The starting design is a 125-residue nanobody modelled against Piso0_000653, a protein from the yeast family Debaryomycetaceae.

Target sequence: MKVKFVSIISRDDKPLYIQAFDLDQAEFNDPKNANKFLQYNFLSHMALDILASPISLQIREQQDSTEDNEGVILLFIQEGVTVYGYETSTALKLVIGLGRDDEESRKQENDDKSGNTGNIKAERDGVKRIKDIFMQIHKCYIKAICNPFSNFDDENQGSEEMLQNERFDHNIKRIVNEWNAR

Starting nanobody: EVQLVESGGGLVQPGGSLRLSCAASGFTFDIYIMAWFRQAPGKEREGVSGIVSDTGFKYYADSVKGRFTISSDNAKNTVYLQMNSLRPEDTAVYYCARGDGEIILPLNPDEFYYWGKGTLVTVSS

Computed backbone of the complex, before any changes:
Amino acid sequence: MKVKFVSIISRDDKPLYIQAFDLDQAEFNDPKNANKFLQYNFLSHMALDILASPISLQIREQQDSTEDNEGVILLFIQEGVTVYGYETSTALKLVIGLGRDDEESRKQENDDKSGNTGNIKAERDGVKRIKDIFMQIHKCYIKAICNPFSNFDDENQGSEEMLQNERFDHNIKRIVNEWNAR
Amino acid sequence: EVQLVESGGGLVQPGGSLRLSCAASGFTFDIYIMAWFRQAPGKEREGVSGIVSDTGFKYYADSVKGRFTISSDNAKNTVYLQMNSLRPEDTAVYYCARGDGEIILPLNPDEFYYWGKGTLVTVSS
């Protein structure tokens, strides 16, 4: 499974960052890549709507009772993407979408069409892997907003302007690429 | 074709325990949820618990939280529901279900397409 998008939402439920990953390796202007980016942006806004709504309390209660989930929240599954959330102690909300690349999806479809019984795949450490990338994204966020070279004023600027830069984007891409390679 | 076969139902006294099994075969592909639902006489089918296939993420209905535990065995294509501290209101036919595609409310039976035939659990003195 691969991270398809990362989103960061402020404590005030404002979108701070969204980036798509693992896009098709086809041509740069491939309409499929444009459609996937729009789909991931839509999924990120759905996640925001759920997290900002009263239903999020019910979802968390249904999912928070076990150490097996480690504070990770399942928000929804849509269009082959499983969307997870994590809320930090400062009410920052982190969102990732997980999916399979086209080769993995095609392989499993062929196994099913051949009558091969697939195993119920419950990756034993899957939730821990999700927790790990949330913690790395959070660490990257903290470094971005607390960077002594960006602004020495103690003003909290809402973080969006501080996350809209090539350095932050590069660091998130590195985290995601390393996670996807494992 | 997806087939789901439940087992492990029976009669048990209040406060007792049972372990349900769901043997699964003919799975299609990709990300899916394996879930347990139950239906008491004269009531609508309700969600109990589920597990996400690729991550092992688990969720529970409020009525069973802390008493029931869902788990899976990858090698046997089997999902389990360990039911502890059983109460008379847990009496129902328990169904194993598989949901794939678009799922937002995974305790809602309308979002699940594949179903087993059910196994009866009776909690009575």

Numbering is sequential along each chain, with no antibody scheme applied. All structures and outcomes here are computed predictions, not measurements.

The nanobody's CDR1 lies against target Ile120, Arg100 and a helix bearing Gln108. CDR2 sets Thr55 and Phe57 on a largely hydrophobic surface around target Tyr84, while CDR3 pairs its backbone with a target strand at Ile77. Each round is compared with the parent, the best design so far.

## Round 1: position 33

The swap p.Ile33Leu is predicted to weaken binding sharply. The parent's Ile33, in CDR1, packs against target Ile77, whereas the variant has no reliable placement. Leucine is equally hydrophobic but branches farther from the backbone, suggesting that shape matters here.

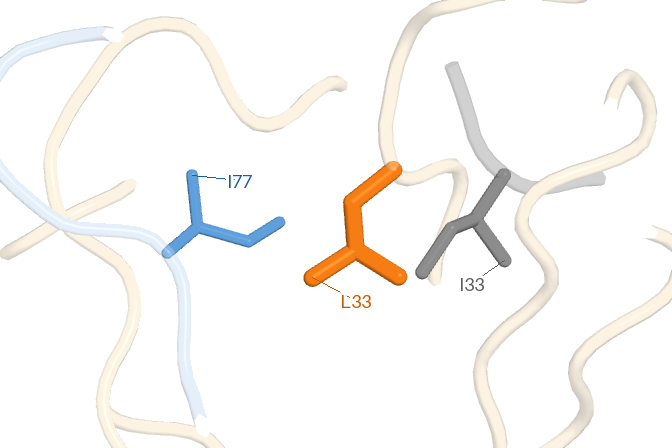
The p.Ile33Leu swap beside target Ile77, with the old side chain gray, the new one orange and target residues blue. The close-ups each come from a single predicted structure, whose polar contacts are dashed; a bond that most other predictions lack is treated as absent in the text.

## Round 2: positions 26, 30 and 32

With p.Gly26Pro/p.Asp30Trp/p.Tyr32Phe, all in CDR1, predicted binding is essentially unchanged. Position 26 stays clear of the target. Trp30 trades a salt bridge with target Arg100 for packing against it. Phe32, lacking a hydroxyl, loses the hydrogen bond to the target's Asn119 backbone but still meets Ile120. Neither polar contact seems indispensable, and the parent stays.

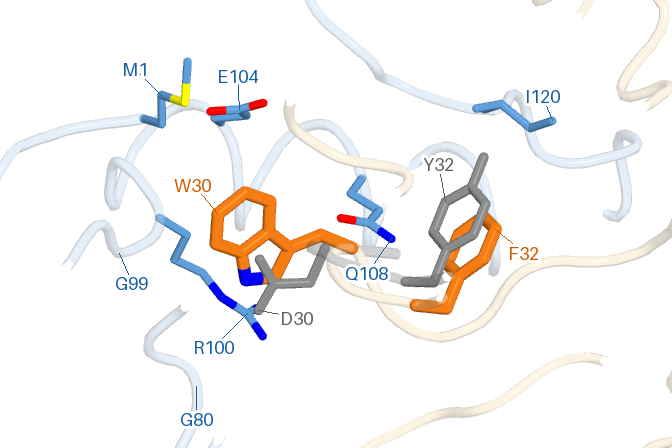
The p.Asp30Trp/p.Tyr32Phe swaps with target residues including Arg100 and Ile120.

## Round 3: position 55

The CDR2 variant p.Thr55Ile scores far below the parent. Thr55 packs against target Met1, Tyr84 and Ile130, hydrogen-bonds to Tyr84 and makes a backbone bond with Val127. Isoleucine cannot make the side-chain hydrogen bond and needs more room, which this arrangement may not offer. No dependable pose emerges.

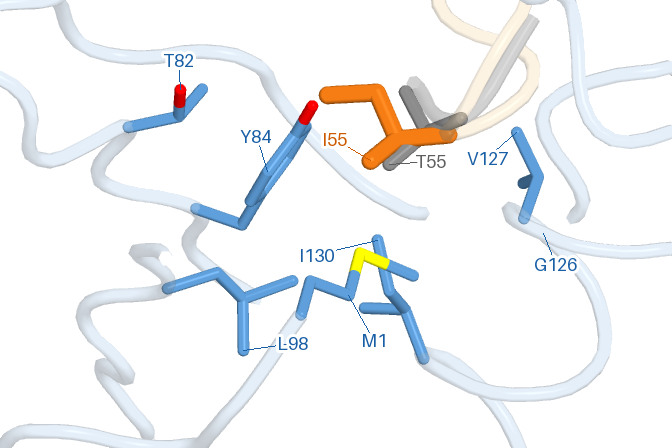
The p.Thr55Ile variant laid onto the parent's pose, near target Met1, Tyr84, Val127 and Ile130.

## Round 4: position 26

Introducing p.Gly26Val leaves predicted binding about level. Neither side chain at this CDR1 position steadily touches the target. Elsewhere, binder Ser72 gains a hydrogen bond to target Glu123, while CDR1 loses some packing on target Gly118 and Ile120. The swap is not kept.

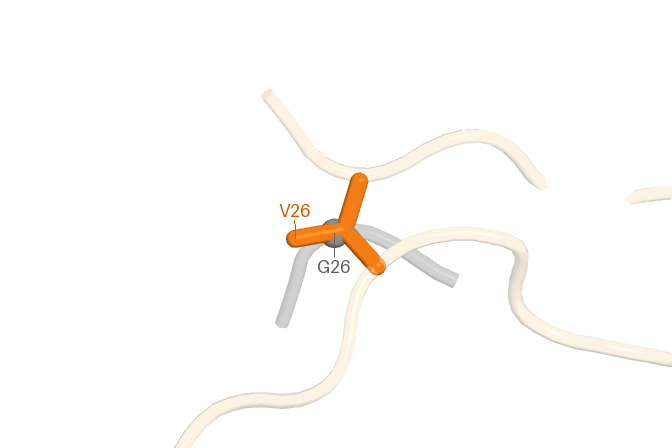
The p.Gly26Val site, with the old binder laid onto the new pose and no target residue close enough to draw.

## Round 5: positions 28, 30 and 105

Together, p.Thr28Arg/p.Asp30Asn/p.Leu105Ile are predicted to diminish binding. In CDR1, Arg28 only grazes target Asp112, and neutral Asn30 gives up the salt bridge to target Arg100. In CDR3, Ile105 meets target Ile55 as leucine did. Losing the Arg100 contact altogether may be the cost, since tryptophan kept some of it, but no swap is isolated.

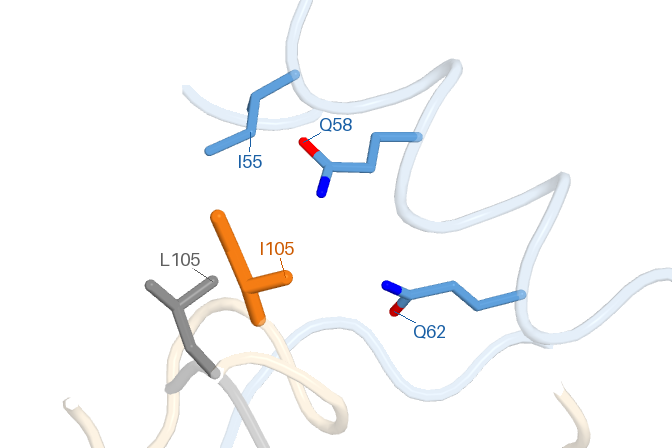
The p.Leu105Ile swap near target Ile55, Gln58 and Gln62.

## Round 6: positions 27, 54 and 55

The combination p.Phe27Met/p.Asp54Ser/p.Thr55Ile scores far below the parent. It removes a CDR1 ring from target Gly118 and Ile120, and shortens CDR2 residue 54, which touches target Met1 and bonds to Lys121 through its backbone. The variant cannot be placed reliably. Ile55 alone has that effect on this parent, so little is learned about the other swaps.

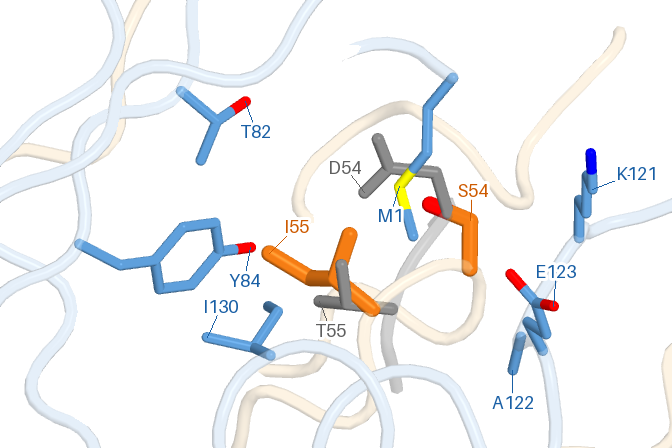
The p.Asp54Ser/p.Thr55Ile swaps laid onto the parent's pose, near target Met1, Tyr84 and Lys121.

## Round 7: position 29

The swap p.Phe29Ser is predicted to boost binding. Phe29 in CDR1 rests against target Gln108 and Glu109, while serine makes no steady contact. Its neighbours adjust: Asp30 gains packing on target Arg100, and Ile31 on target Met1 and Gly80, although some packing on Gly118 and Ile120 goes. Removing a bulky ring from a polar surface may let the loop settle better. This variant becomes the parent.

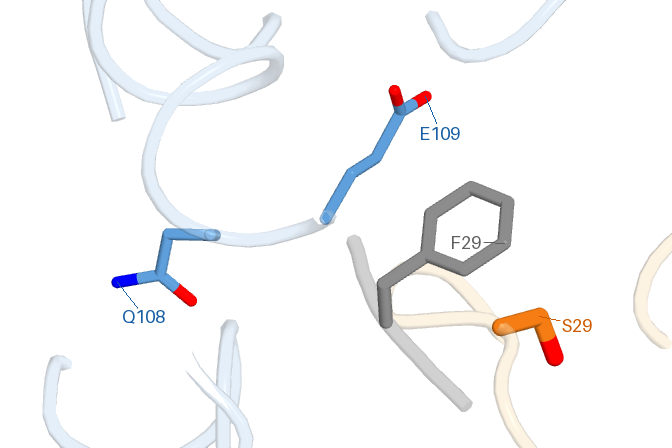
The p.Phe29Ser swap beside target Gln108 and Glu109.

## Round 8: positions 55, 104 and 105

Adding p.Thr55Ile/p.Ile104Thr/p.Leu105Ile is predicted to strengthen binding. The pose shifts, and binder Ile55 gives up threonine's hydrogen bond to nestle among target Tyr84, Leu98, Gly126, Val127 and Ile130, a good chemical match for an aliphatic side chain. In CDR3, Thr104 drops isoleucine's faint contacts, and residue 105 moves from target Ile55 to Leu74.

The contrast with rounds 3 and 6 suggests that binder Ile55 needs the right surroundings, perhaps supplied by Ser29 or the CDR3 changes. No single swap can take the credit, and all three pass into the new parent.

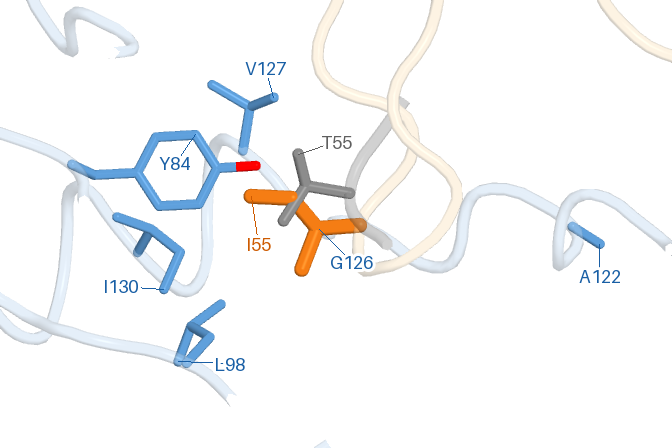
The p.Thr55Ile swap among target Tyr84, Leu98, Gly126, Val127 and Ile130.

## Round 9: position 103

The variant p.Ile103Phe scores below the parent. Ile103 in CDR3 both packs on target Ile77 and bonds to its backbone. Phenylalanine instead reaches target Met46 and Phe76, the pose shifts, and binder Ile55 loses target Val127. The ring's new packing apparently cannot repay the lost strand pairing.

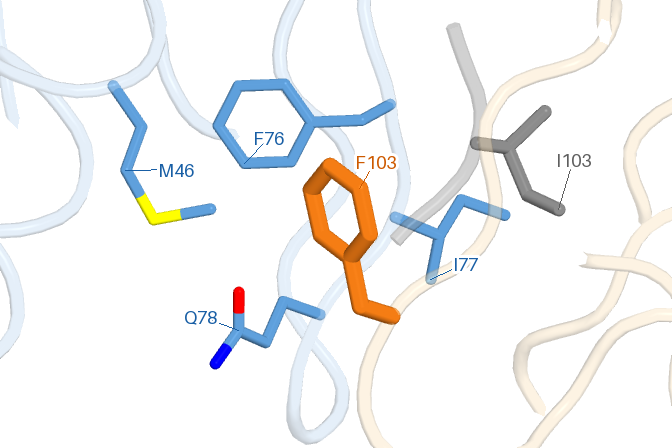
The p.Ile103Phe swap, with the old binder laid onto the new pose, near target Met46, Phe76 and Ile77.

## Round 10: positions 31, 102 and 103

Combining p.Ile31Asp/p.Glu102Asp/p.Ile103Phe is predicted to diminish binding greatly. A charge replaces CDR1's hydrophobic contact with target Met1 and Gly99, the CDR3 side chain resting on target Gln78 is shortened, and the ring at 103 returns. With no trustworthy pose, their effects cannot be separated.

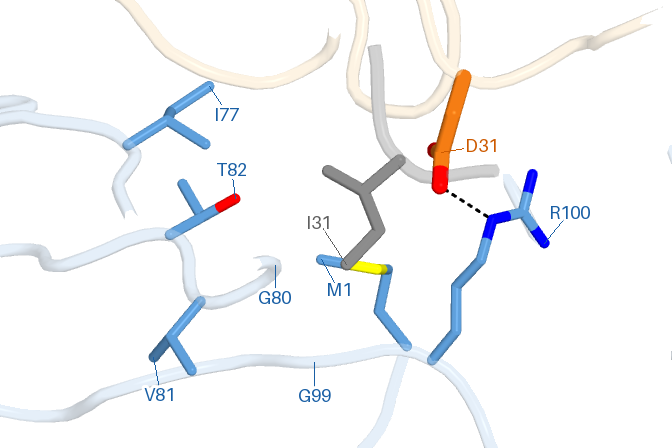
The p.Ile31Asp swap near target Met1, Gly99 and Arg100.

## Round 11: position 54

On its own, p.Asp54Asn is predicted to weaken binding severely. In this parent, Asp54 of CDR2 packs on target Met1 and hydrogen-bonds to Thr82 and Tyr84. Asparagine is similar in size but exchanges an accepting oxygen for a donating amide group, and no convincing complex forms. The two target hydroxyls probably need the carboxylate.

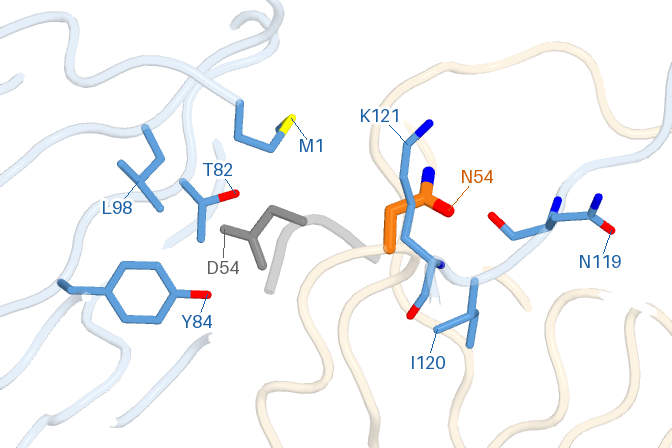
The p.Asp54Asn variant laid onto the parent's pose, near target Met1, Thr82 and Tyr84.

## Round 12: positions 31, 33 and 103

The set p.Ile31Asp/p.Ile33Leu/p.Ile103Phe scores far below the parent. It replaces the isoleucine on target Met1 and Gly99 and two that meet target Ile77, although Ile33 now only brushes it. The variant finds no settled position. The swaps at 33 and 103 have each cost something alone, so the loss may be shared.

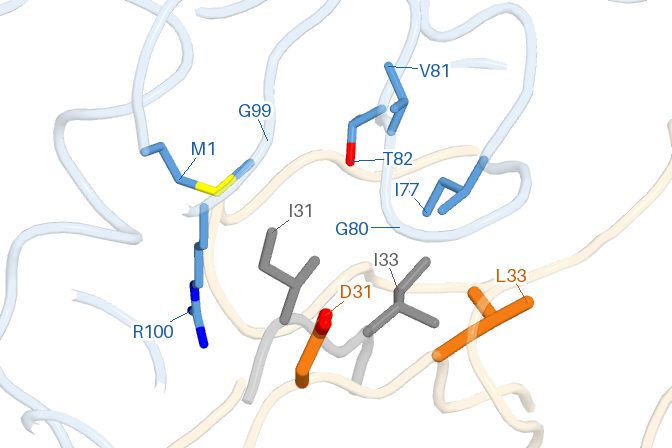
The p.Ile31Asp/p.Ile33Leu swaps near target Met1, Ile77 and Gly99.

## Round 13: positions 31, 33 and 107

With p.Ile31Asp/p.Ile33Leu/p.Leu107Gly, the design again scores far below the parent. Asp31 forms a salt bridge with target Arg100, while Leu33 and CDR3's Gly107 only skim target Ile77 and Gln62, respectively. The pose shifts, binder Asp54 loses its bond to target Thr82, and binder Asp62 approaches the like-charged target Asp64. The new ion pair seems a poor exchange.

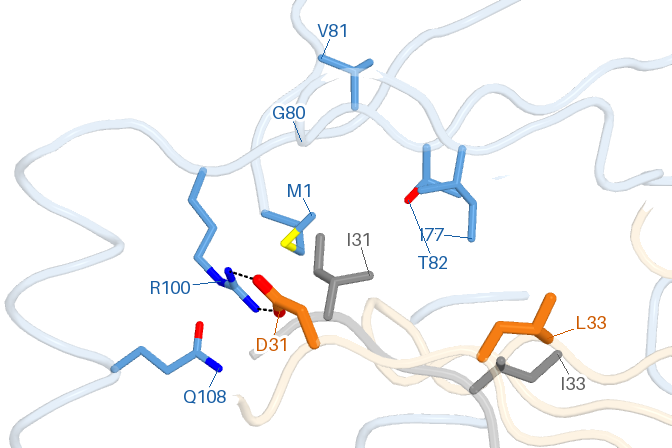
The p.Ile31Asp/p.Ile33Leu swaps near target Met1, Ile77 and Arg100.

## Round 14: position 31

Alone, p.Ile31Asp is predicted to diminish binding steeply. Isoleucine's packing on target Met1 and Gly99 gives way to no reliable pose at all. A carboxylate is probably costly to strip of water against this nonpolar patch, and this swap could by itself account for rounds 10, 12 and 13.

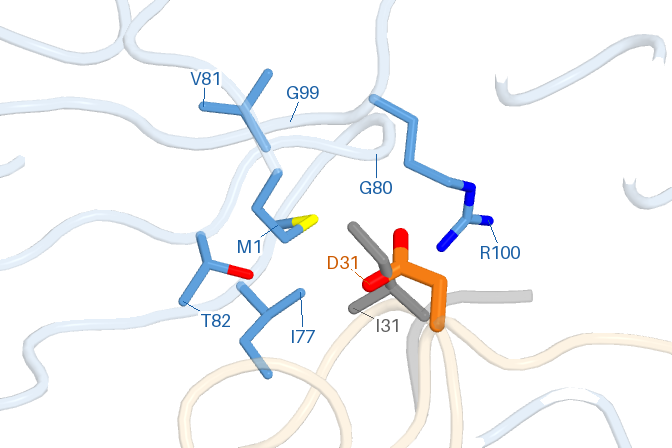
The p.Ile31Asp swap with target residues including Met1, Thr82 and Gly99.

## Round 15: positions 31, 33 and 102

The swaps p.Ile31Asp/p.Ile33Leu/p.Glu102Asp are predicted to weaken binding greatly. In a shifted pose, Asp31 again pairs with target Arg100, and Leu33 hardly reaches target Ile77. Asp102 keeps target Gln78 and adds a hydrogen bond to the backbone of Glu79. However, binder Asp54 loses target Met1 and Thr82, which plausibly outweighs the new polar contacts.

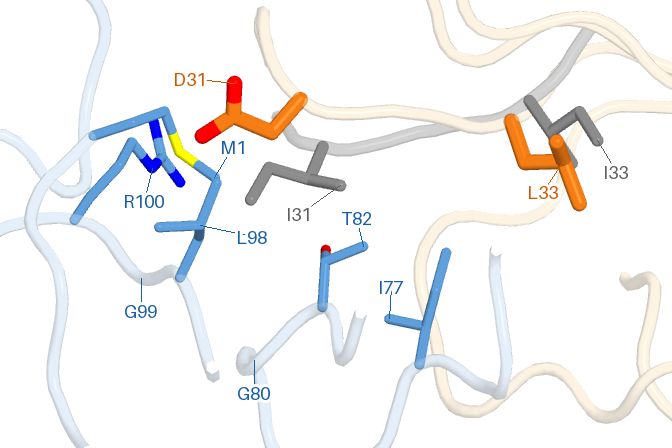
The p.Ile31Asp/p.Ile33Leu swaps near target Ile77, Thr82 and Arg100.

## What the target asks of a binder

The best design comes from round 8 and carries p.Phe29Ser/p.Thr55Ile/p.Ile104Thr/p.Leu105Ile. It scores far above the start, and its modelled interface is moderately confident.

Final nanobody: EVQLVESGGGLVQPGGSLRLSCAASGFTSDIYIMAWFRQAPGKEREGVSGIVSDIGFKYYADSVKGRFTISSDNAKNTVYLQMNSLRPEDTAVYYCARGDGEITIPLNPDEFYYWGKGTLVTVSS

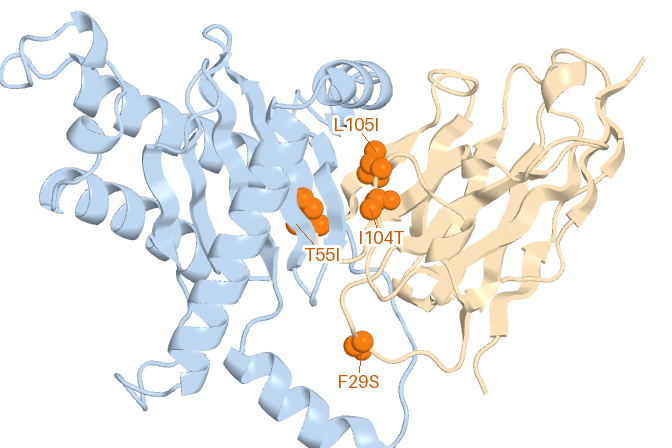
The final complex, with the target pale blue, the binder pale orange and side chains that differ from the start as orange spheres.

The predictions favor an interface centred on CDR2. Binder Asp54 supplies a carboxylate to target Thr82 and Tyr84, and Phe57, never varied, spreads over target Val72, Ile73, Leu74 and Tyr84. Binder Ile55 fills the hydrophobic patch by target Leu98, Val127 and Ile130, but is favored only in the design that also carries Ser29, Thr104 and Ile105.

In CDR1, the predictions favor small, polar Ser29, which in the final model hydrogen-bonds to target Gln108, and hydrophobic Ile31 against target Met1 and Gly99. Position 30 appears to benefit from touching target Arg100, while position 26 is tolerant. In CDR3, they favor Ile103 paired with the target strand at Ile77.

The swaps to avoid are aspartate at binder position 31, even when it gains a salt bridge, phenylalanine at 103, and the seemingly mild leucine at 33 and asparagine at 54.